The target is a late embryogenesis abundant protein from Physalacriaceae that contains an LEA-2 subgroup domain; the sequence here may cover just one domain. Its binding site is a largely hydrophobic surface, formed mostly by helices, with a few charged residues.

Target sequence: MLFGSLFLSLVALVSGTQTSSTGEPVVDLSIGPISNITVDISLKSLINNLVDVSFTVTNFIPAELTLDRIVTSAGVNNTVYASLDHNFTQPLVIPFFGHENTGIIQNVALTQGALASLEIVPLKYLDVFNTTMYLRWGTVSGANGIPWNHTVTQSDVSTTYKLALGKEDAP

The binder is a 113-residue nanobody that starts as: DVQLQASGGGSVQAGGSLRLSCVASQNIFDDNLLGWYRQVPGSQRERVALIAQEYTYYAGSVEGRFTISRDNAKNSIYLQMNNLKPEDSAVYYCRAGIDRVYWGQGTQVTVSS

A model of the two together, with the target as the first chain:
Amino acid sequence: MLFGSLFLSLVALVSGTQTSSTGEPVVDLSIGPISNITVDISLKSLINNLVDVSFTVTNFIPAELTLDRIVTSAGVNNTVYASLDHNFTQPLVIPFFGHENTGIIQNVALTQGALASLEIVPLKYLDVFNTTMYLRWGTVSGANGIPWNHTVTQSDVSTTYKLALGKEDAP
Amino acid sequence: DVQLQASGGGSVQAGGSLRLSCVASQNIFDDNLLGWYRQVPGSQRERVALIAQEYTYYAGSVEGRFTISRDNAKNSIYLQMNNLKPEDSAVYYCRAGIDRVYWGQGTQVTVSS
Repeated sequence: MLFGSLFLSLVALVSGTQTSSTGEPVVDLSIGPISNITVDISLKSLINNLVDVSFTVTNFIPAELTLDRIVTSAGVNNTVYASLDHNFTQPLVIPFFGHENTGIIQNVALTQGALASLEIVPLKYLDVFNTTMYLRWGTVSGANGIPWNHTVTQSDVSTTYKLALGKEDAP
Repeated sequence: DVQLQASGGGSVQAGGSLRLSCVASQNIFDDNLLGWYRQVPGSQRERVALIAQEYTYYAGSVEGRFTISRDNAKNSIYLQMNNLKPEDSAVYYCRAGIDRVYWGQGTQVTVSS
């Protein structure tokens, strides 16, 4: 009868993982910090005040995150220059301690207009204001998981501007 | 790097015309935003006219009186200013670029009553 204590120790290790199901694991943690913003400015952007944007989302949580929707605004010196409300038709799956790029998000509105926004291009950064990420945590390849919203604010996010003011009308 | 040389300023009476020129040291005009700004002492520099391919912009105060054009063969842009008003008196600067912005040294325009 020498096996009982070893078996209980293994069961205790398995049951320790259930603490991750107790609710909001990210109340005190920064999750999916936004990085490497790319803004595509075209000739059409000068007329319609719309740009295409992509960025990287990083997961600092020891669980898979899936991003379903993001509502964000970005700018400089507390002035909003762009705003975005995007639903991911293919939810963005971010591995635990990993990162993923959003891909190109089209038709992002320039709230100050394209001409005014050109003045901040040389700064090569944006601040991210009042960003709400509609996430599911504990997903398995993007399936299931527990929904919750996370709000972030970030400063000095590196931003690359791609300028296509010539013949290329990128869709 | 890129040098912009603005010229064509001067003094003229109200109702007169001037033509500003800006020559670039390199061909940067095909895939770029180009234009004219002006500044009155004590004020911020303001946009006057911009051009990129077929896109043009004019400030409301100059629309219908000013015309921007470019000559890619001469690496030059022009601002034709007609029906000048005393309010048009300023230092006029040409600008090229968005990511890296190049400015000319400016040319004075003075419109007298």

Numbering runs sequentially along each chain, not by an antibody scheme. All structures and changes in binding described here are computed estimates, not measurements. Each design mutates the template, meaning the best design so far.

## Design 1: L50I and I98V

Binder Leu50 in CDR2 rests on target Leu115, and Ile98 in CDR3 meets target Leu118, Val121, Leu163 and Leu165. Does the L50I/I98V variant retain less predicted affinity than the starting template?

Result: No, it is predicted to hold more, and it becomes the template. Ile50 keeps the Leu115 contact, while Val98 gives up only Leu165. The β-branched replacements may fit better, though the contacts do not explain the gain.

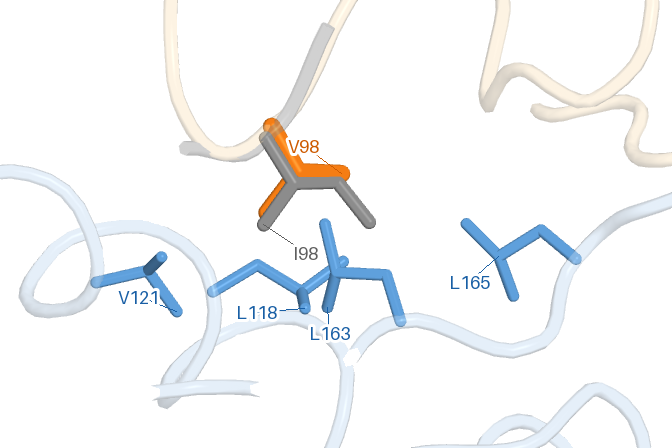
I98V among target Leu118, Val121, Leu163 and Leu165, with the old side chain gray, the new one orange and target residues blue. Throughout, dashed lines are the polar contacts of just the one model drawn; only those that persist from model to model count as bonds in the text.

## Design 2: I50K and V98L

Binder Ile50 touches target Leu115; binder Val98 touches target Leu118, Val121 and Leu163. True or false: I50K/V98L would outperform the template in predicted binding.

Result: False, it is predicted to underperform badly. No reliable binding pose emerges. Lysine may place a charge against a nonpolar surface, or leucine may fit position 98 poorly.

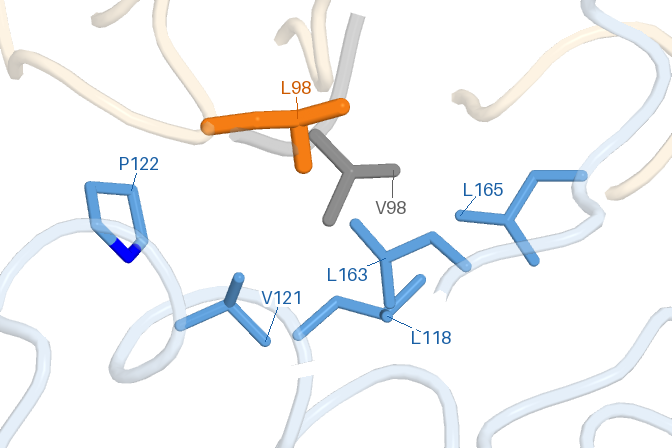
V98L beside target Leu118, Val121 and Leu163.

## Design 3: L33A and G97L

Leu33 in CDR1 grazes target Leu46, Leu115, Leu118 and Leu165, while Gly97 in CDR3 makes no consistent contact. Assume L33A and G97L are introduced. Is binding predicted to drop?

Result: Yes, it is predicted to drop sharply. The complex cannot be modelled confidently. Alanine may leave a hydrophobic gap, and replacing flexible glycine may distort CDR3.

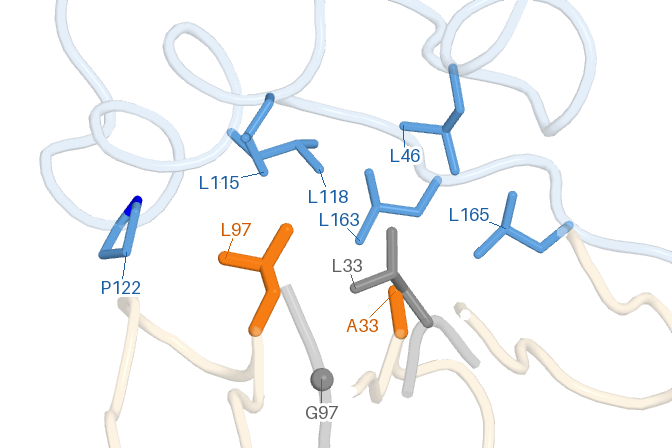
L33A and G97L with target Leu46, Leu115, Leu118 and Leu165.

## Design 4: D30S and R95H

Asp30 in CDR1 brushes target Lys167, and Arg95 in CDR3 forms a salt bridge with target Glu119. Suppose D30S and R95H are present. Would this be a poorer binder?

Result: Yes, a far poorer one by prediction. Its placement is uncertain. Histidine, shorter and mostly neutral, is probably a weak substitute for arginine, though D30S may contribute.

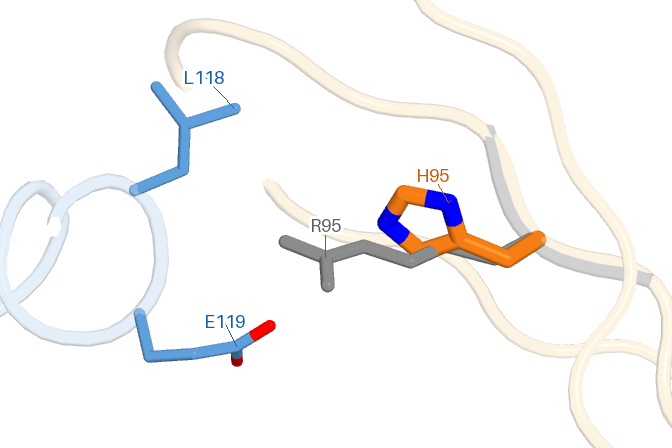
R95H, overlaid on the template's pose, near target Leu118 and Glu119.

## Design 5: R95K and D99N

In CDR3, Arg95 and Asp99 form salt bridges with target Glu119 and Lys124, respectively. What verdict would you give R95K/D99N?

Result: Unfavorable; predicted binding goes down. Lys95 keeps its charge but finds no steady partner, and Asn99 makes only a hydrogen bond to Lys124. Losing both ion pairs probably explains the decline.

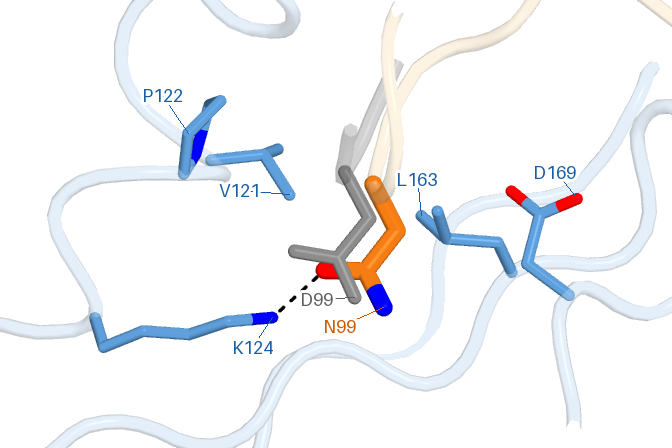
D99N near target Val121, Pro122 and Lys124.

## Design 6: Q53M and R95I

Gln53 in CDR2 lies against target Leu43 and Gly166, while binder Arg95 pairs with target Glu119. Suppose Q53M and R95I are introduced. What happens to binding?

Result: It is expected to weaken greatly, and no dependable pose is found. Isoleucine cannot pair with glutamate, and methionine lacks glutamine's polar amide; either may matter.

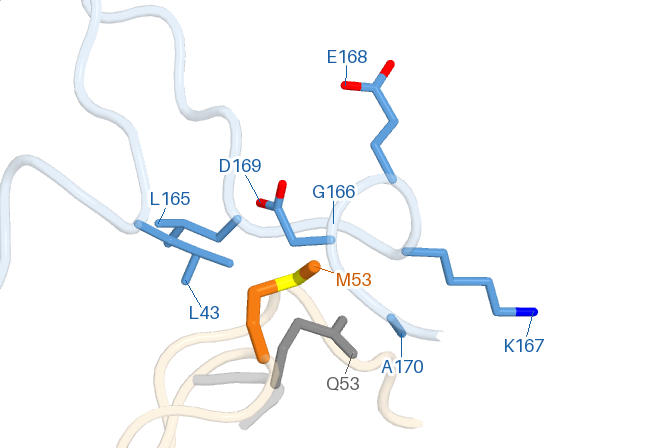
Q53M, overlaid on the template's pose, near target Leu43, Leu165 and Gly166.

## Design 7: N32S and Y55R

Asn32 in CDR1 skims target Leu165, and Tyr55 in CDR2 covers target Leu43 and Ile47. Does N32S/Y55R retain less predicted affinity than the template?

Result: Yes, its computed affinity is much lower. The model settles on no clear arrangement. Charged arginine plausibly suits these aliphatic neighbors less than an aromatic ring does, although N32S is not tested alone.

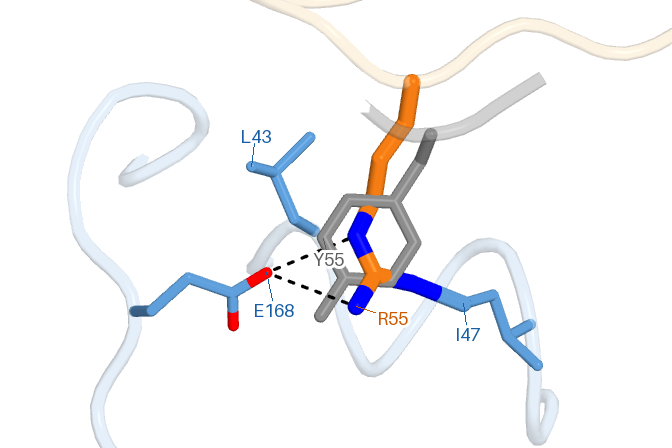
Y55R with target Leu43, Ile47 and Glu168.

## Design 8: D31N and L33P

Asp31 in CDR1 contacts target Gly166 and hydrogen-bonds to the backbone of target Lys167. Binder Leu33 lightly touches the target's leucine cluster. True or false: D31N/L33P would outperform the template in predicted binding.

Result: False, it is predicted to fall far behind, without a trustworthy pose. Proline may bend CDR1, and asparagine may weaken the backbone hydrogen bond.

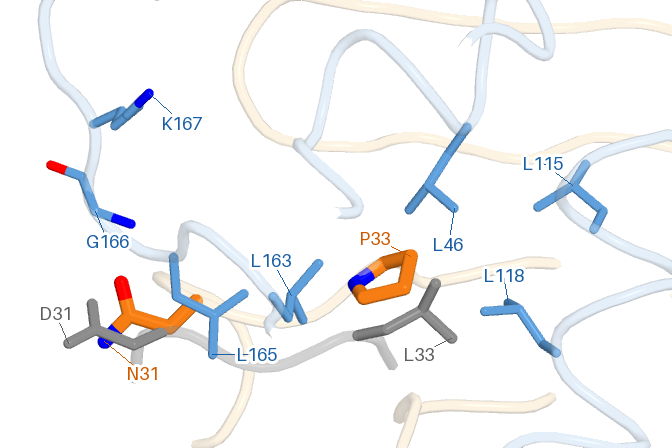
D31N and L33P with target Leu115, Leu118, Gly166 and Lys167.

## Design 9: L33A and Y55L

Binder Leu33 borders the target's leucine cluster, and binder Tyr55 leans on target Leu43 and Ile47. Assume L33A and Y55L are introduced. Is binding predicted to drop?

Result: Yes, the predicted drop is steep, and the interface is unresolved. Both replacements are nonpolar but smaller, suggesting that size or shape matters at one or both positions.

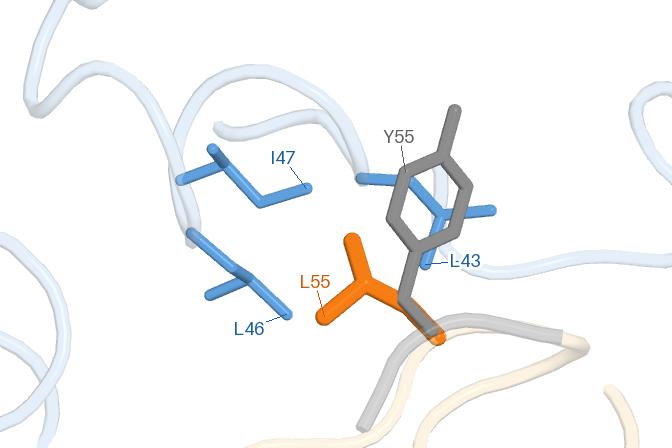
Y55L, overlaid on the template's pose, beside target Leu43, Leu46 and Ile47.

## Design 10: E54W and R95Y

Glu54 in CDR2 just reaches target Asp169, while binder Arg95 bridges to target Glu119. Suppose E54W and R95Y are present. Would this be a poorer binder?

Result: Yes, it is predicted to be much poorer. No convincing complex appears. The bulky rings may crowd the interface, and tyrosine cannot supply arginine's charge.

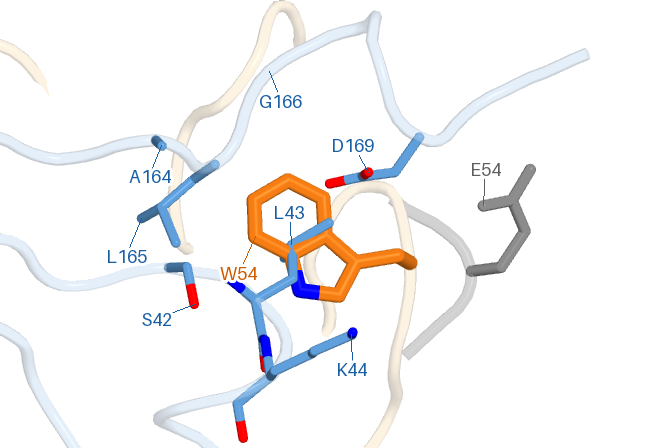
E54W, overlaid on the template's pose, near target Leu43, Gly166 and Asp169.

## Design 11: A52L and Y57K

In CDR2, Ala52 grazes target Leu43 and Leu46, and Tyr57 rests on target Leu115. What verdict would you give A52L/Y57K?

Result: Favorable; predicted binding goes up, and both mutations join the template. Leu52 packs against target Leu46, and Lys57 against target Ala116. Binder Leu33 now settles onto target Leu115 and Leu118, and binder Asp31 onto target Leu165. Meanwhile, the binder loses Arg47's packing with Leu115, Gln53's with Gly166, and Arg95's salt bridge. Better hydrophobic filling may outweigh these losses.

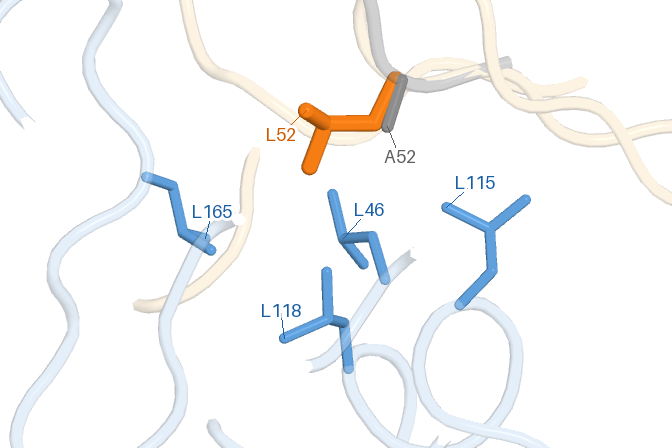
A52L near target Leu46, Leu115 and Leu118, with the old binder overlaid on the new pose.

## Design 12: I50E and K57L

Binder Ile50 and Lys57 contact target Leu115 and Ala116, respectively. Suppose I50E and K57L are introduced. What happens to binding?

Result: It is expected to weaken severely. Glu50 touches target Leu115 and the like-charged Glu119. Binder Leu57 keeps Ala116 and, like binder Leu52, gains Leu115, while binder Leu33 loses contact with Glu119. Charge repulsion probably outweighs the added packing.

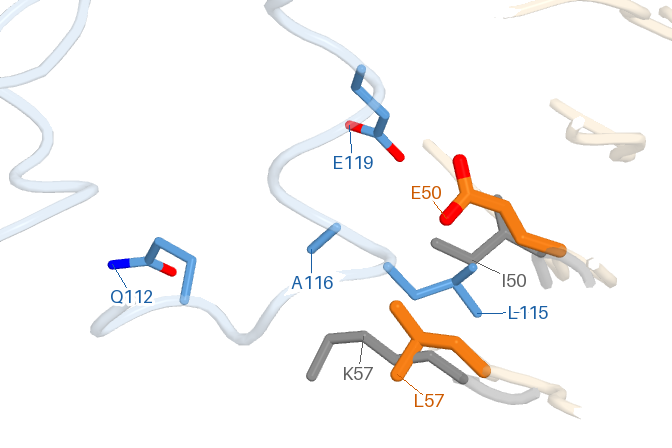
I50E and K57L with target Leu115, Ala116 and Glu119.

## Design 13: T56N and V98T

Thr56 in CDR2 brushes target Leu115, and binder Val98 sits against target Leu118, Val121 and Leu163. Does T56N/V98T retain less predicted affinity than the template?

Result: No, it is predicted to hold more, and both mutations are kept. Asn56 still only brushes Leu115, while Thr98 keeps Leu118 and Leu163 but loses Val121. Threonine's valine-like shape may preserve the fit, but the contacts leave the gain unexplained.

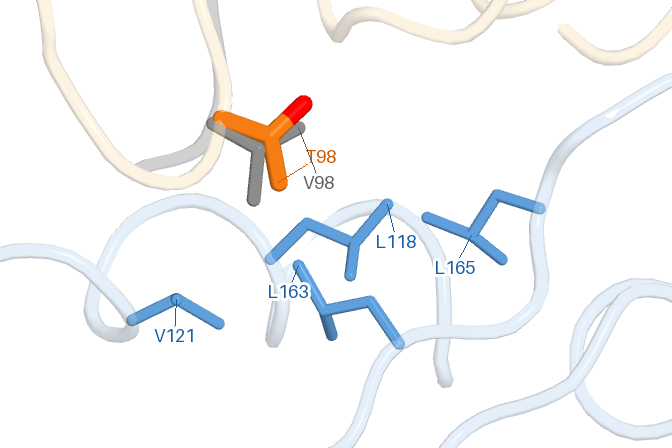
V98T among target Leu118, Val121 and Leu163.

## Design 14: D31M and T98Y

Binder Asp31 meets target Leu165 and Gly166; binder Thr98 meets target Leu118 and Leu163. True or false: D31M/T98Y would outperform the template in predicted binding.

Result: False, it is predicted to do far worse, with no credible pose. Tyrosine may be too large for position 98, and methionine removes a charge near target Lys167.

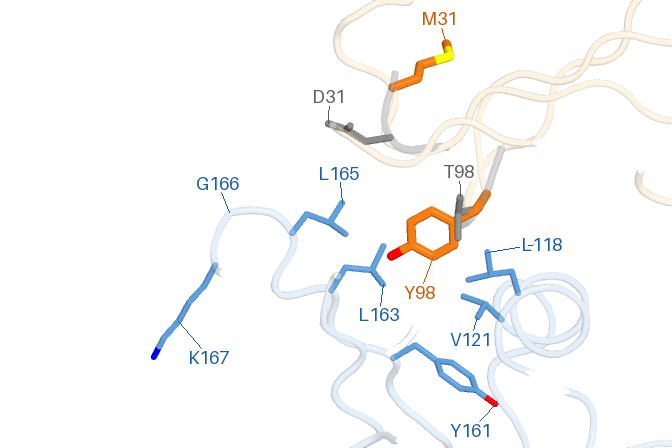
T98Y and D31M with target Leu118, Leu163, Leu165 and Gly166.

## Design 15: L52Y and K57R

Binder Leu52 and Lys57 lie against target Leu46 and Ala116, respectively. Assume L52Y and K57R are introduced. Is binding predicted to drop?

Result: Yes, it is predicted to drop heavily, and the binder cannot be placed reliably. Since arginine preserves the charge, crowding by tyrosine seems the likelier cause, though neither mutation is isolated.

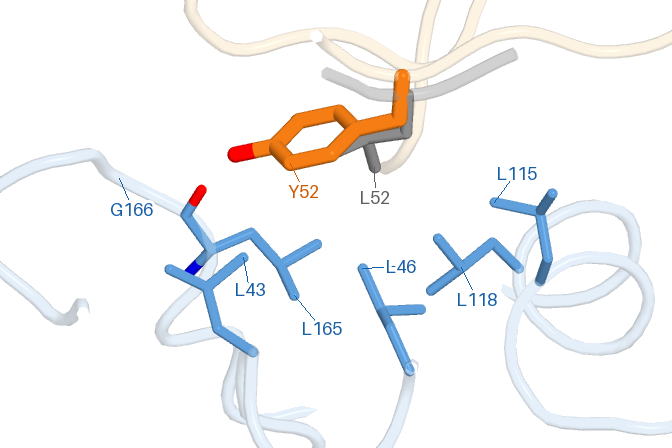
L52Y, overlaid on the template's pose, near target Leu43, Leu46 and Leu115.

## What the predictions favor

Design 13 is the best overall, with a confidently modelled interface and far better predicted binding than the start. It carries L50I, A52L, T56N, Y57K and I98T.

Final sequence: DVQLQASGGGSVQAGGSLRLSCVASQNIFDDNLLGWYRQVPGSQRERVAIILQEYNKYAGSVEGRFTISRDNAKNSIYLQMNNLKPEDSAVYYCRAGTDRVYWGQGTQVTVSS

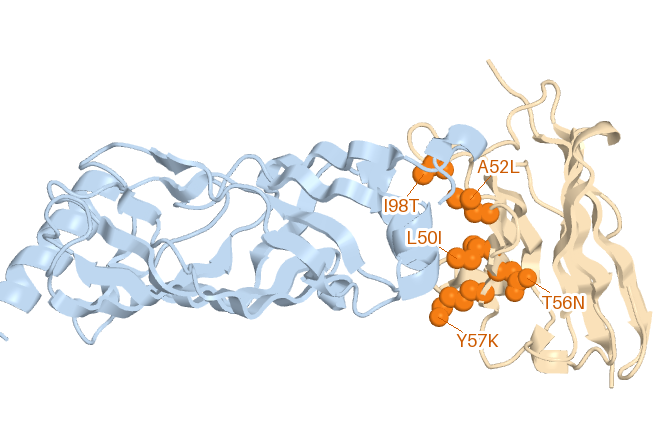
The final complex, with the target pale blue, the binder pale orange and side chains that differ from the start as orange spheres.

Because the mutations come in pairs, preferences at single positions are inferences. The predictions favor an aliphatic core of binder Leu33, Ile50 and Leu52 over target Leu46, Leu115 and Leu118. Beside it, they favor aromatic Tyr55 against target Leu46 and Ile47, and a small β-branched residue at 98 against target Leu118 and Leu163. Binder Lys57 and Val101 add packing with target Ala116 and Pro122, respectively.

Around this core, they favor complementary polar groups. Target Glu119 receives a salt bridge from framework Arg47, a hydrogen bond from framework Tyr37 and packing from binder Arg95. Binder Asp99 pairs with target Lys124, binder Gln53 hydrogen-bonds to the backbone of target Leu165, and binder Asp31 lies along that same loop.

The predictions disfavor binders with a charge at 50, aromatic bulk at 52 or 98, or replacements for Asp31, Leu33, Tyr55 or Arg95.